Q: The target is an Elp3/MiaA/NifB-like radical SAM core domain-containing protein from bacteria, and the binder is a 67-residue minibinder. Which sequences are the starting point?
Target: MSKPIEATIKNQWIVANRGTKNPVDSQKPYGWLIEKERTAEGAIEDTAIIFLTNRECPFHCLMCDLWKNTTDKSVPIGAIPNQIKGVLKQMPKVKHLKLYNSGSFFDKNAIAIADYEAIADLLSGFETVIVESHPKFIDEKVLGFKKLLKPELQVAIGLETVHPEILKKLNKQMTLDDFEHSVNYLSQNGIKSRAFILLRTPFMSETEGIYWAKKSIDFAFNIGVECCTVIPVRAGNGAMDLLLQQGAFCLPNIQSLETVLEYGISLNNGRVFADIWDLEKFSNCQKCMEQKTIRLSKMNLTQQLTNHVNCTCEVV
Starting design: MFFRLSFDTSSFDDDDRVVLEEMRRRFSDSGNPDVFTLSLFELRKIRRKFSGSSSFFDRLLRFRFRR

The two are predicted to dock like this:
């Protein structure tokens, strides 16, 4: 990786190399799903996720593809409650709900404060509600929303990496001190936090990817995060595809994801999940990929180590 | 691992609708053709079958759902 490429990665370059958005409707979420998740208490329970449609995040993180299913302008007052209401009519009852809005729930330009009461009223039947946010938006709005909720509120925050130089290159507009301050603020107010952690960002070797993902888990638990999700970094957003072509970014191996998940679970400091959605991108052996998907899913649900799957195509 | 899911189809082109029709045929509840239940492996097979003719899975379901 040449130094000039690193020096030219700026906000304007990232935006210039994104593709186009998908068409979306401000009155409809772009999807929802229900899947099993291991709770902090040890049960395996259904969790629903509603993918809300709202205005694009003001940050332009290098690796981000969440902007693809967003609007250019704030959605009208009432649109977010209508999106949730529509899903709840179709969806079976579950205990846990994630409201993921492709950015920050507490960004008032994405989800208007005026809608908080209507949103909270729709959620009274849940035990747990998880929302996502950037640290910049974690302030008194969080407590204002919590006050309206009957369910327990949890907040998921992108940590990404604790590598001090690479975090800056991701253009997240966040320091580790900002992240820690937000976690402390949530904890002081009885709100559990979750961290999203990246496996093998740009400018990392395979070994460095493993090392910094482990260090990111260590940091997150040390400051009071309850749950970490390890996300293998992928191309597909335009900017990342260029870095892949230039050799500045390389896809992680599925074996590295296994290694990091094993490490995180072994700490016994909180929950650690691996993102297994599209693992075929991270393995060149179909049989190995399928068997490792089953293994990773089992570790996610049990939070216990399971037997290794070995294949001649693997690199340990 | 099984998922129950639905997604907004209002922007689908003709190639996306071919994928949608197959998903309705194989995985939908007869009472609600827009809600699907399938395993991750079934999803991967459908994605592979249509990867040359539809961008549906790349646009909507190709990346991670956050947890």
């Amino acid at each position: 990786m040449s130094k000039p490429i690193e020096a030219t990665i700026k906000n304007q370059w990232i935006v210039a190399n994104r593709g186009t958005k998908n068409p979306v409707d401000s009155q409809k979420p772009y999807g929802w799903l229900i899947e099993k998740e291991r709770t902090a208490e040890g049960a395996i329970e259904d969790t629903a996720i509603i993918f809300l449609t709202n205005r694009e995040c003001p940050f332009h993180c290098l690796m981000c593809d969440l902007w693809k299913n967003t609007t250019d302008k704030s959605v009208p007052i009432g649109a977010i409650p209508n999106q949730i209401k529509g899903v709840l009519k179709q969806m079976p009852k579950v205990k846990h709900l994630k409201l993921y809005n492709s950015g920050s729930f507490f960004d008032k330009n994405a989800i208007a404060i005026a809608d908080y009461e209507a949103i909270a009223d729709l959620l009274s039947g849940f035990e747990t509600v998880i929302v996502e946010s950037h640290p910049k938006f974690i302030d008194e709005k969080v407590l204002g929303f919590k006050k309206l909720l009957k369910p327990e509120l949890q907040v998921a925050i992108g940590l990404e990496t604790v590598h001090p130089e690479i975090l800056k290159k991701l253009n997240k507009q966040m320091t580790l001190d900002d992240f820690e301050h937000s976690v402390n603020y949530l904890s002081q107010n009885g709100i559990k936090s979750r961290a999203f952690i990246l496996l093998r960002t740009p400018f990392m070797s395979e070994t460095e990817g493993i090392y910094w993902a482990k260090k990111s888990i260590d940091f997150a638990f040390n400051i009071g995060v309850e749950c970490c999700t390890v996300i293998p970094v992928r191309a597909g957003n335009g900017a990342m595809d260029l870095l892949l072509q230039q050799g500045a970014f390389c896809l992680p191996n599925i074996q590295s994801l296994e290694t990091v998940l094993e490490y995180g679970i072994s700490l016994n400091n909180g929950r650690v999940f691996a993102d297994i959605w599209d693992l075929e991108k991270f393995s060149n052996c179909q049989k190995c990929m399928e068997q490792k998907t089953i293994r990773l899913s089992k570790m996610n649900l049990t939070q216990q180590l399971t037997n290794h799957v070995n294949c001649t195509c693997e690199v340990v | 691992m099984f998922f129950r899911l639905s997604f907004d189809t209002s922007s689908f082109d003709d190639d996306d609708r071919v994928v949608l029709e197959e998903m309705r045929r194989r995985f939908s509840d007869s009472g609600n053709p827009d809600v699907f239940t399938l395993s991750l492996f079934e999803l991967r097979k459908i994605r592979r079958k249509f990867s040359g003719s539809s961008s549906f899975f790349d646009r909507l379901l190709r990346f991670r759902f956050r947890r």

A: Those two chains form a modelled complex. Its structures, and every stronger or weaker call below, come from computation; no experiment has checked them.

Q: Where does the starting design sit on the target?

A: The binder's strand 1 runs along the target strand around Y30 to E35, with R4, S6 and D8 forming backbone hydrogen bonds to I34, W32 and Y30. From helix 2, L40 and L43 cover the target's W277, while F41 rests on E290, T293 and I294. R44 and R47 form salt bridges with E280. Near the binder's C-terminus, R66 pairs with E132 and R67 with E35.

Q: The first variant carries F3Y, N32D, R59P and F63Y. What do those residues do beforehand, and what follows?

A: F3, in strand 1, lies against the target's E35 and W277. N32, in a loop, only grazes Q90, and F63, in helix 3, only grazes W277. R59, also in helix 3, makes a backbone hydrogen bond to N22. The variant is strongly disfavored by the calculation, so the starting design remains the current lead. The model can't place this variant reliably, so its new contacts can't be read. Proline commonly disrupts helices, which makes R59→P a plausible problem, but the four replacements aren't separated.

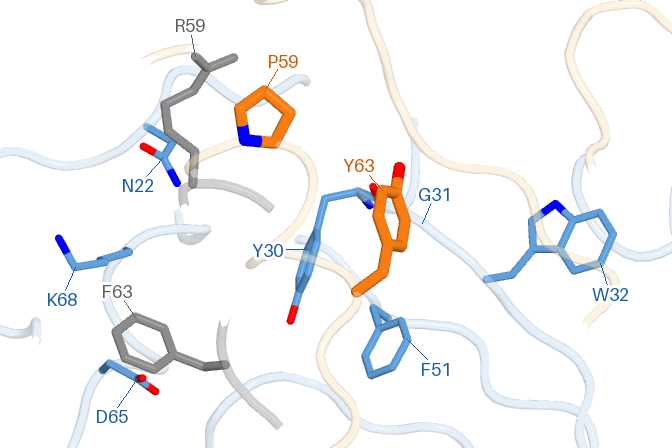
Close-up of F63Y and R59P laid onto the earlier design's pose, with old side chains gray, new ones orange and target residues including N22, Y30 and W32 blue. Only one of the repeated predictions is pictured each time, with dashes for its possible hydrogen bonds; the description keeps to bonds found in a majority of the models.

Q: What about V35→I with R64→L?

A: V35 is a loop residue against W32. R64, in helix 3, touches D275 and sits near R234, a like charge. This variant is expected to be a much weaker binder than the current lead, which stays. I35 keeps W32, and L64 now meets W277. R47 gains a salt bridge with D278, but F41 loses T293 and R62 loses its hydrogen bond to the backbone of G236. These mixed contacts don't explain so large a drop.

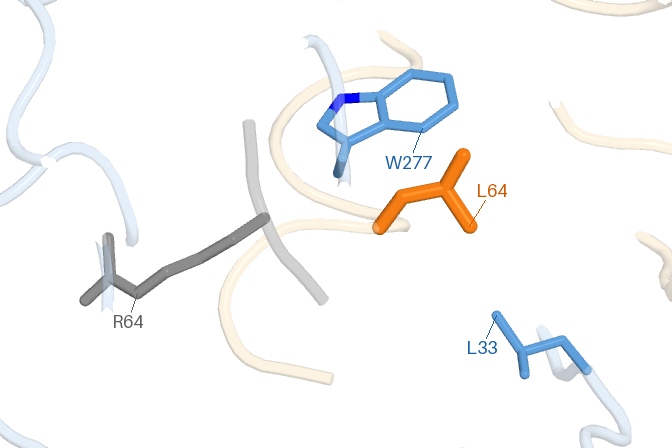
Close-up of R64L, with the old binder laid onto the new pose and the target's L33 and W277 shown.

Q: Next come F3→E, L5→V, F63→N and R67→F.

A: In strand 1, F3 covers E35 and W277, and L5 covers L33. F63 brushes W277 from helix 3, while R67, in the C-terminal loop, holds a salt bridge with E35. Computed binding goes down sharply, and the lead is unchanged. Again there is no trustworthy pose to compare. One likely cost is F3→E, which would put a negative charge near the target's own E35, though its share of the loss is unknown.

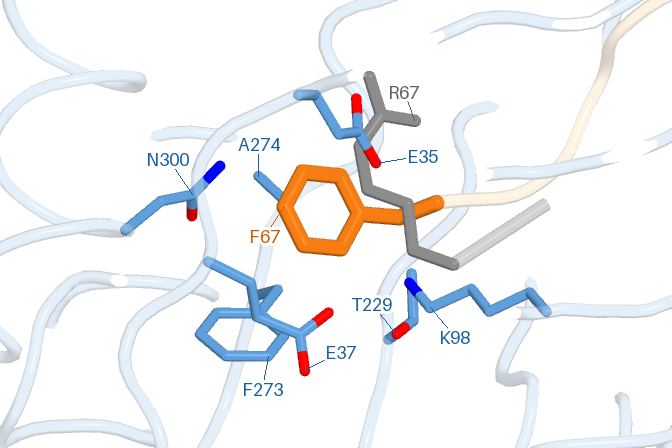
Close-up of R67F beside target residues including E35, K98 and F273.

Q: Now L61→D and F65→S together?

A: L61, in helix 3, touches W277 and makes a backbone hydrogen bond to it. F65, in the loop just after that helix, also lies on W277. The pair is favored by the calculation and becomes the current lead. D61 forms a salt bridge with K281, despite sitting near the like-charged D278, and S65 makes only light contacts. R62 shifts from G236 to Y30 and L66, and F3 gains L33. The new pairing of opposite charges at K281 may help, but the two replacements aren't tested apart.

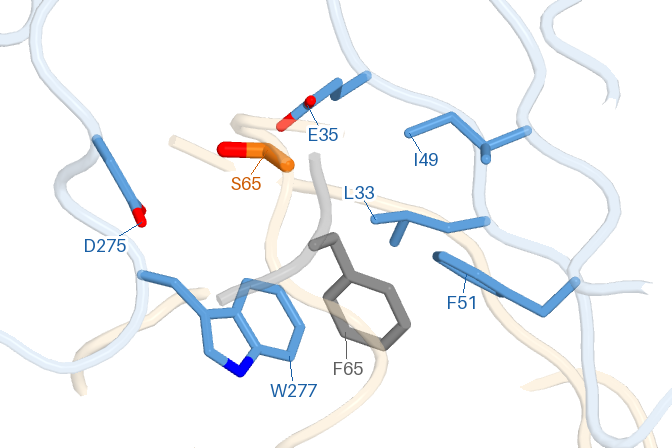
Close-up of F65S with target residues including L33, E35, F51 and W277.

Q: On that lead, what do N32→K and F63→I do?

A: N32 still barely reaches Q90. F63 now covers Y30, G31, F51 and W277. This variant is expected to be a weaker binder, so it isn't carried forward. K32 gains a hydrogen bond to the backbone of Q90, but I63 keeps only Y30 and F51. R44 also loses its hydrogen bond to the backbone of I276, and R62 loses Y30 and L66. Isoleucine is smaller than phenylalanine and probably covers less of this patch.

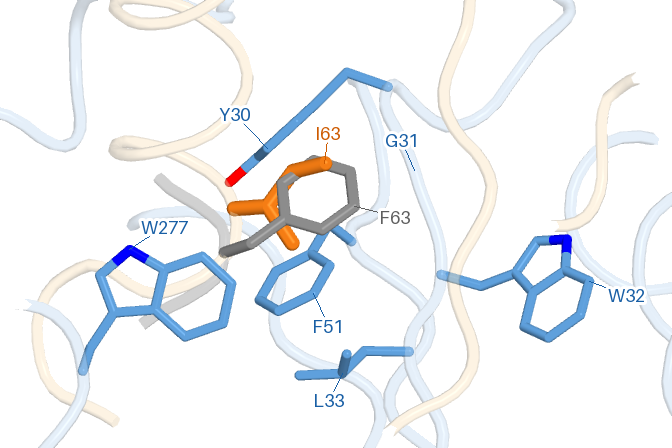
Close-up of F63I near the target's Y30, G31, W32, F51 and W277.

Q: And R4→L with F63→M?

A: R4 lies against W32 and P92 while its backbone pairs with I34. F63 spans Y30, G31, F51 and W277. Computed binding goes up, and this variant becomes the current lead. L4 keeps the backbone pairing and settles on I34 and P92. M63 holds Y30, G31 and F51 and adds W32, giving up W277. Some contacts with L33 and L66 disappear elsewhere. A plausible reason is that apolar leucine suits I34 and P92 better than a charged arginine, though either replacement could be responsible.

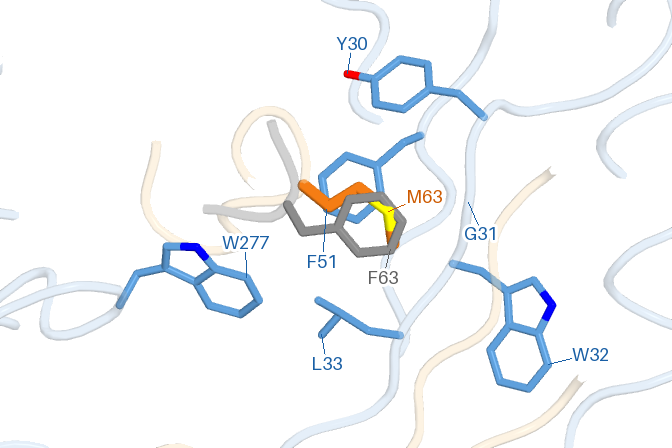
Close-up of F63M with target residues including Y30, G31, W32 and F51.

Q: What happens with S6→G and D8→N?

A: S6, in strand 1, touches W32 and pairs with it through the backbone. D8, in the following loop, touches K28 and Y30 and pairs with Y30's backbone. The calculation disfavors this variant, and the lead stays. G6 retains its backbone pairing but not its side-chain contact with W32. N8 keeps K28 but loses Y30 altogether. Asparagine also lacks the negative charge that suits a lysine neighbor, a possible contributor here.

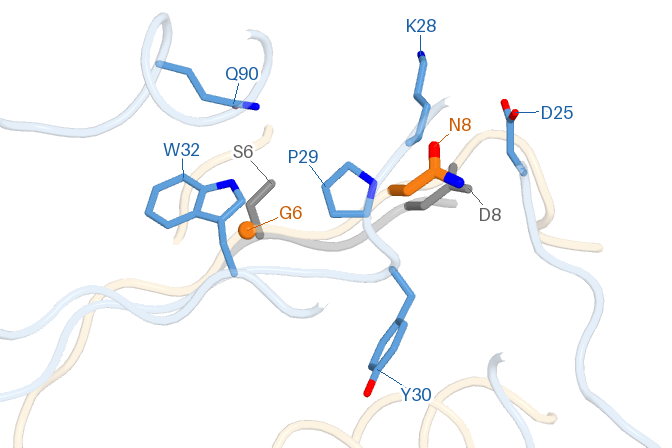
Close-up of D8N and S6G near the target's K28, Y30, W32 and Q90.

Q: Then R62→S and S65→A?

A: R62, in helix 3, is busy: it forms a salt bridge with D65, hydrogen bonds to that residue's backbone, and touches Y30, K68 and N69. S65 now rests on L33 and I49, hydrogen bonds to E35, and makes a backbone hydrogen bond to K98. Computed binding goes down, so the lead is kept. S62 retains just a hydrogen bond to N69, and A65 only skims E35 and I49. M1 also loses T293 and S297. Alanine has no hydroxyl to keep the bond to E35, which may be part of the cost.

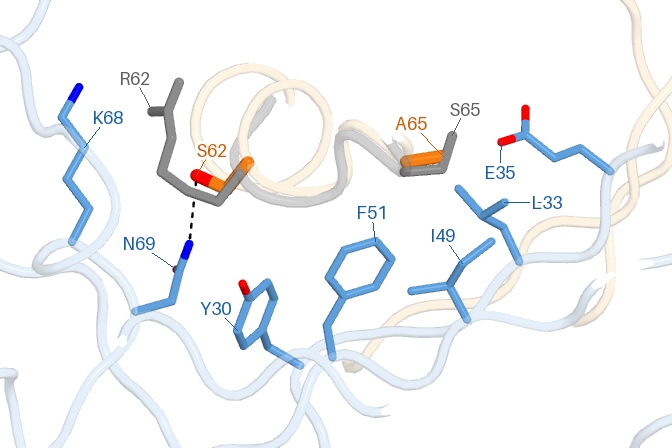
Close-up of R62S and S65A with target residues including Y30, E35, K68 and N69.

Q: The next set is larger: L5→M, D29→V, R44→L and R64→L.

A: L5 lightly touches W32 and L33, and D29, in a loop, has no steady target contact. R44, in helix 2, has a salt bridge with E280 and hydrogen bonds to T293 and the backbone of I276. R64 pairs with D65 but sits near R234. The set is favored by the calculation and becomes the current lead. M5 covers L33, L44 meets W277 and D278, and L64 lies on W277. R47 switches its salt bridge from E280 to D278, while V29 still touches nothing steadily. Apolar side chains suit the large aromatic W277, which may outweigh the lost charge pairs, but no single replacement earns the credit.

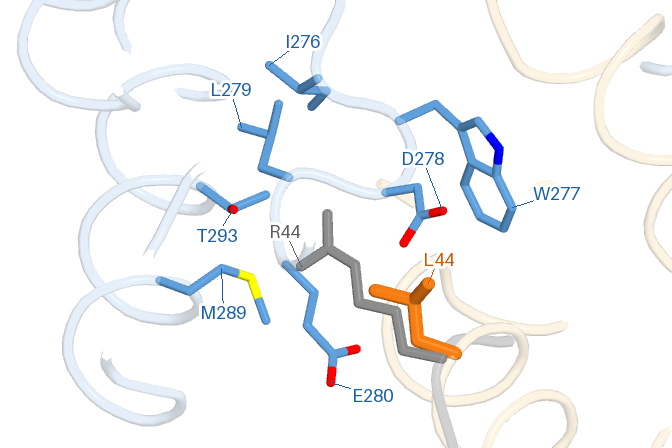
Close-up of R44L near the target's I276, W277, D278, E280 and T293.

Q: How do F2→L, S6→T, F7→W and L64→G fare?

A: F2 grazes I34 and E35, and F7 grazes Y30 and G31; both are in strand 1. S6 touches W32 and pairs with its backbone, while L64 covers W277. This variant is expected to be a much weaker binder, and the lead remains. L2, T6 and W7 keep roughly the old contacts. G64 barely reaches W277, and L44 leaves W277 and D278 for E280. Glycine has no side chain with which to cover W277, a likely part of the loss.

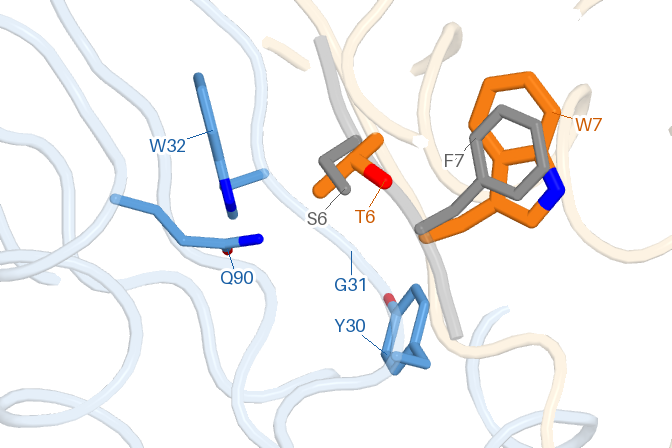
Close-up of S6T and F7W beside the target's Y30, G31, W32 and Q90.

Q: F7→N, L43→F, L44→I and S65→V?

A: F7 makes light contact with Y30 and G31. L43 and L44, in helix 2, both cover W277, with L44 also reaching D278. S65 now only skims R234, D275 and W277. The calculation strongly disfavors the set, so nothing is carried forward. The predicted pose is too uncertain to show what replaces those contacts, and the cause stays open.

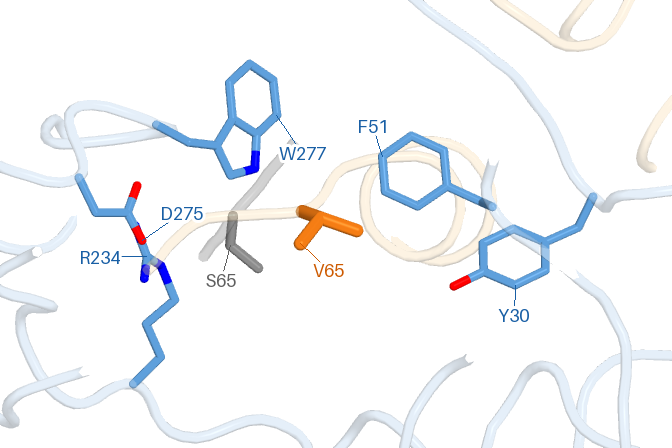
Close-up of S65V laid onto the earlier design's pose, with target residues including Y30, R234 and W277.

Q: A smaller set: F7→V and L44→K.

A: F7 has the same light touch on Y30 and G31, and L44 the same place on W277 and D278. Computed binding falls steeply, leaving the lead in place. Here too the pose is unreliable, so the contacts can't say which replacement matters more.

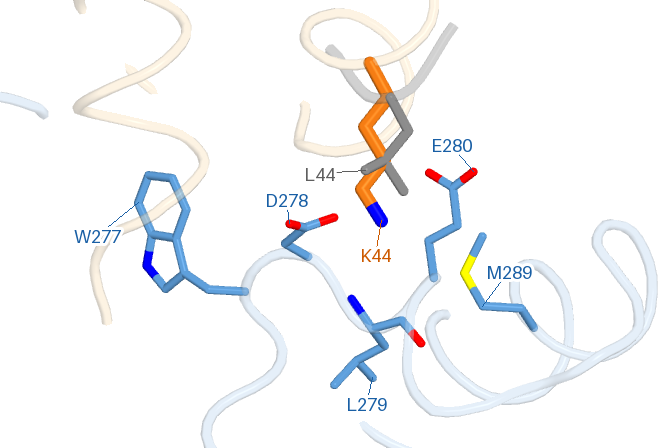
Close-up of L44K near the target's W277, D278, E280 and M289.

Q: What of F41→Y and L44→I?

A: F41, in helix 2, covers E290, T293 and I294, while L44 covers W277 and D278. The variant is expected to be a weaker binder, and the lead holds. Y41 only skims E290 and I44 only skims W277. M1 loses T293 and I294 as well, though R59 gains Y30 and a hydrogen bond to the backbone of P23. The thinner apolar contact at this end probably costs more than R59 returns.

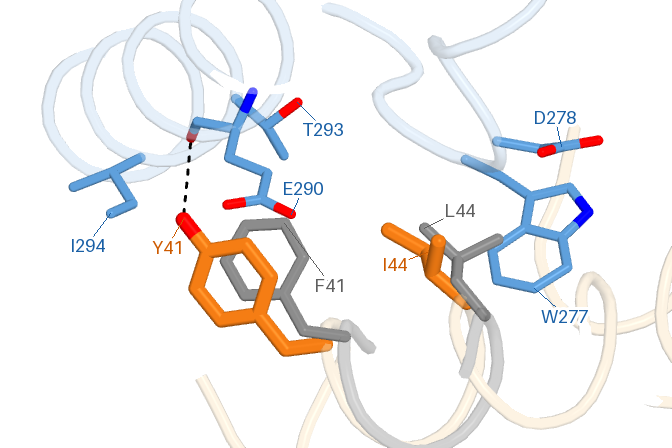
Close-up of F41Y and L44I with the target's W277, D278, E290, T293 and I294.

Q: F2→L and F3→H?

A: F2 lightly touches I34 and E35; F3 sits firmly on L33 and E35. This pair is strongly disfavored by the calculation, and the lead is retained. No dependable pose shows where the new side chains go. Histidine is more polar than phenylalanine, so it may suit L33 less well, but F2→L isn't ruled out as a factor.

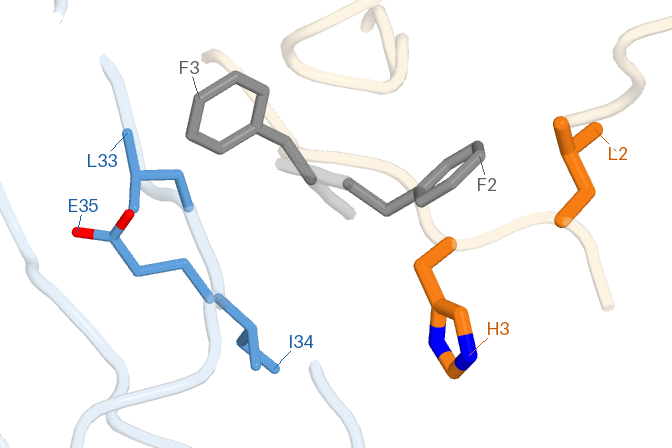
Close-up of F3H and F2L laid onto the earlier design's pose, near the target's L33, I34 and E35.

Q: S6→G, S11→G, R62→S and S65→R?

A: S6 touches W32 and pairs with its backbone, and S11, a loop residue, rests on P23. R62 has its salt bridge with D65 and contacts around Y30, K68 and N69. S65 is only lightly engaged. Computed binding is essentially unchanged, so the lead stays. G6 keeps the backbone pairing, G11 barely reaches P23, and S62 keeps Y30 and a hydrogen bond to N69. R65 forms a new salt bridge with D65, which may make up for the one R62 gives up.

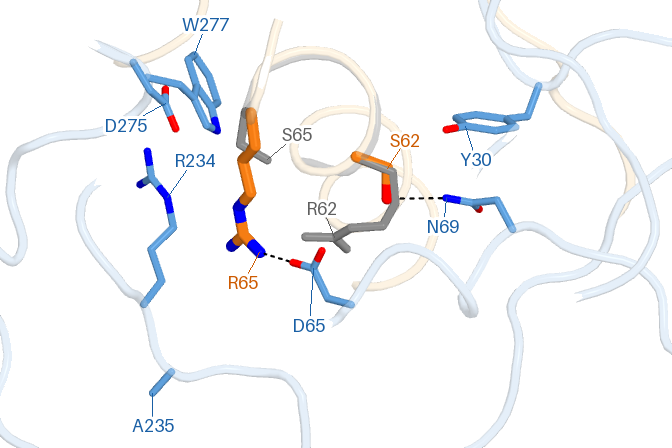
Close-up of R62S and S65R with target residues including D65, N69, R234 and W277.

Q: And R47→K, D61→N, R62→S and S65→A?

A: R47, in helix 2, has a salt bridge with D278 but lies near K281. D61 hydrogen bonds to W277 close to D278. R62 and S65 are as just described. The calculation sees no real difference from the lead, which is kept. K47 preserves the D278 salt bridge, N61 the W277 hydrogen bond, and S62 only the bond to N69. A65 touches R234, while F3 and R67 lose L33. Keeping a positive charge at position 47 probably helps hold the balance.

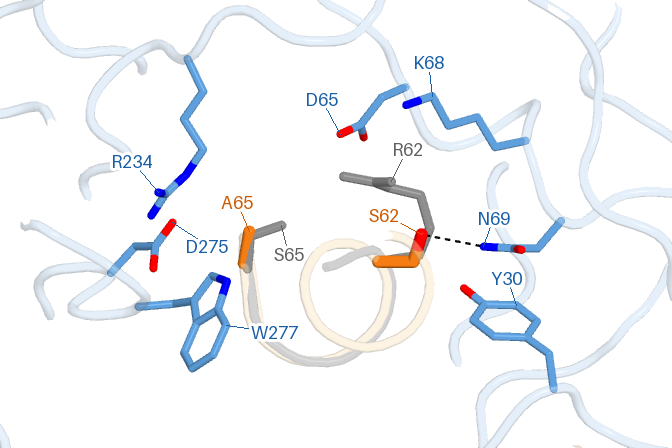
Close-up of R62S and S65A near the target's D65, K68, N69, R234 and W277.

Q: What about L44→S with L64→M?

A: L44 covers W277 and D278, and L64 covers W277. The variant is expected to bind about as well as the lead, with no gain to carry forward. S44 barely touches W277, but M64 still covers it, and R47 now reaches it too. That remaining cover may explain the even result.

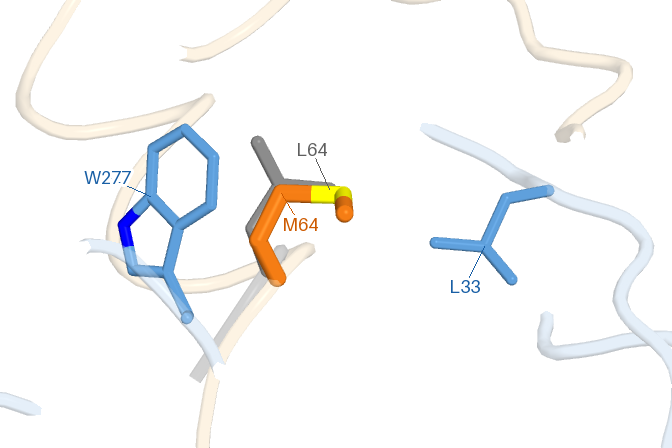
Close-up of L64M beside the target's L33 and W277.

Q: Which design is the overall best?

A: It is the lead that came from L5→M, D29→V, R44→L and R64→L, built on L61→D, F65→S, R4→L and F63→M. It is predicted to bind far better than the starting design.
Final design: MFFLMSFDTSSFDDDDRVVLEEMRRRFSVSGNPDVFTLSLFELLKIRRKFSGSSSFFDRLDRMLSRR

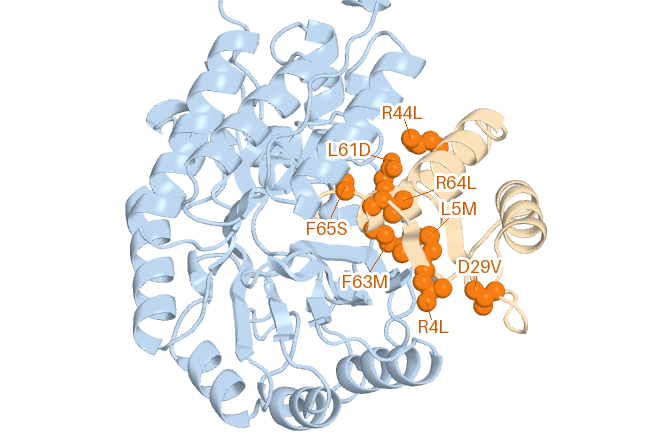
The whole final complex, with the target pale blue, the binder pale orange and the side chains that differ from the start as orange spheres.

Q: What, then, does this target want from a binder?

A: The predictions favor a strand laid along the target's Y30 to I34, with backbone pairing from positions 4, 6 and 8. Leucine at 4 suits I34, P92 and W32, and methionine at 5 covers L33. Phenylalanine looks best kept at 3: tyrosine, glutamate and histidine all appear in much weaker variants, though never alone. The same caution applies to F7, whose light contacts don't explain why.

W277 wants apolar cover, from L40, L43 and position 64, where leucine or methionine serves and glycine is suspect. Position 44 is less strict, since serine came out about even alongside L64→M. F41 suits the T293 and I294 patch, and M63 suits Y30, G31, W32 and F51, where isoleucine covers less.

Charges should face their opposites: arginine or lysine at 47 for D278, R66 for E132, R67 for E35 and aspartate at 8 near K28. R62 pairs with D65, yet serine there is tolerated in some combinations. Position 65 accepts serine and, in some settings, arginine or alanine. The predictions give reason to avoid proline at 59 and a negative charge near E35, but as those replacements were never tested alone, both remain cautions rather than rules.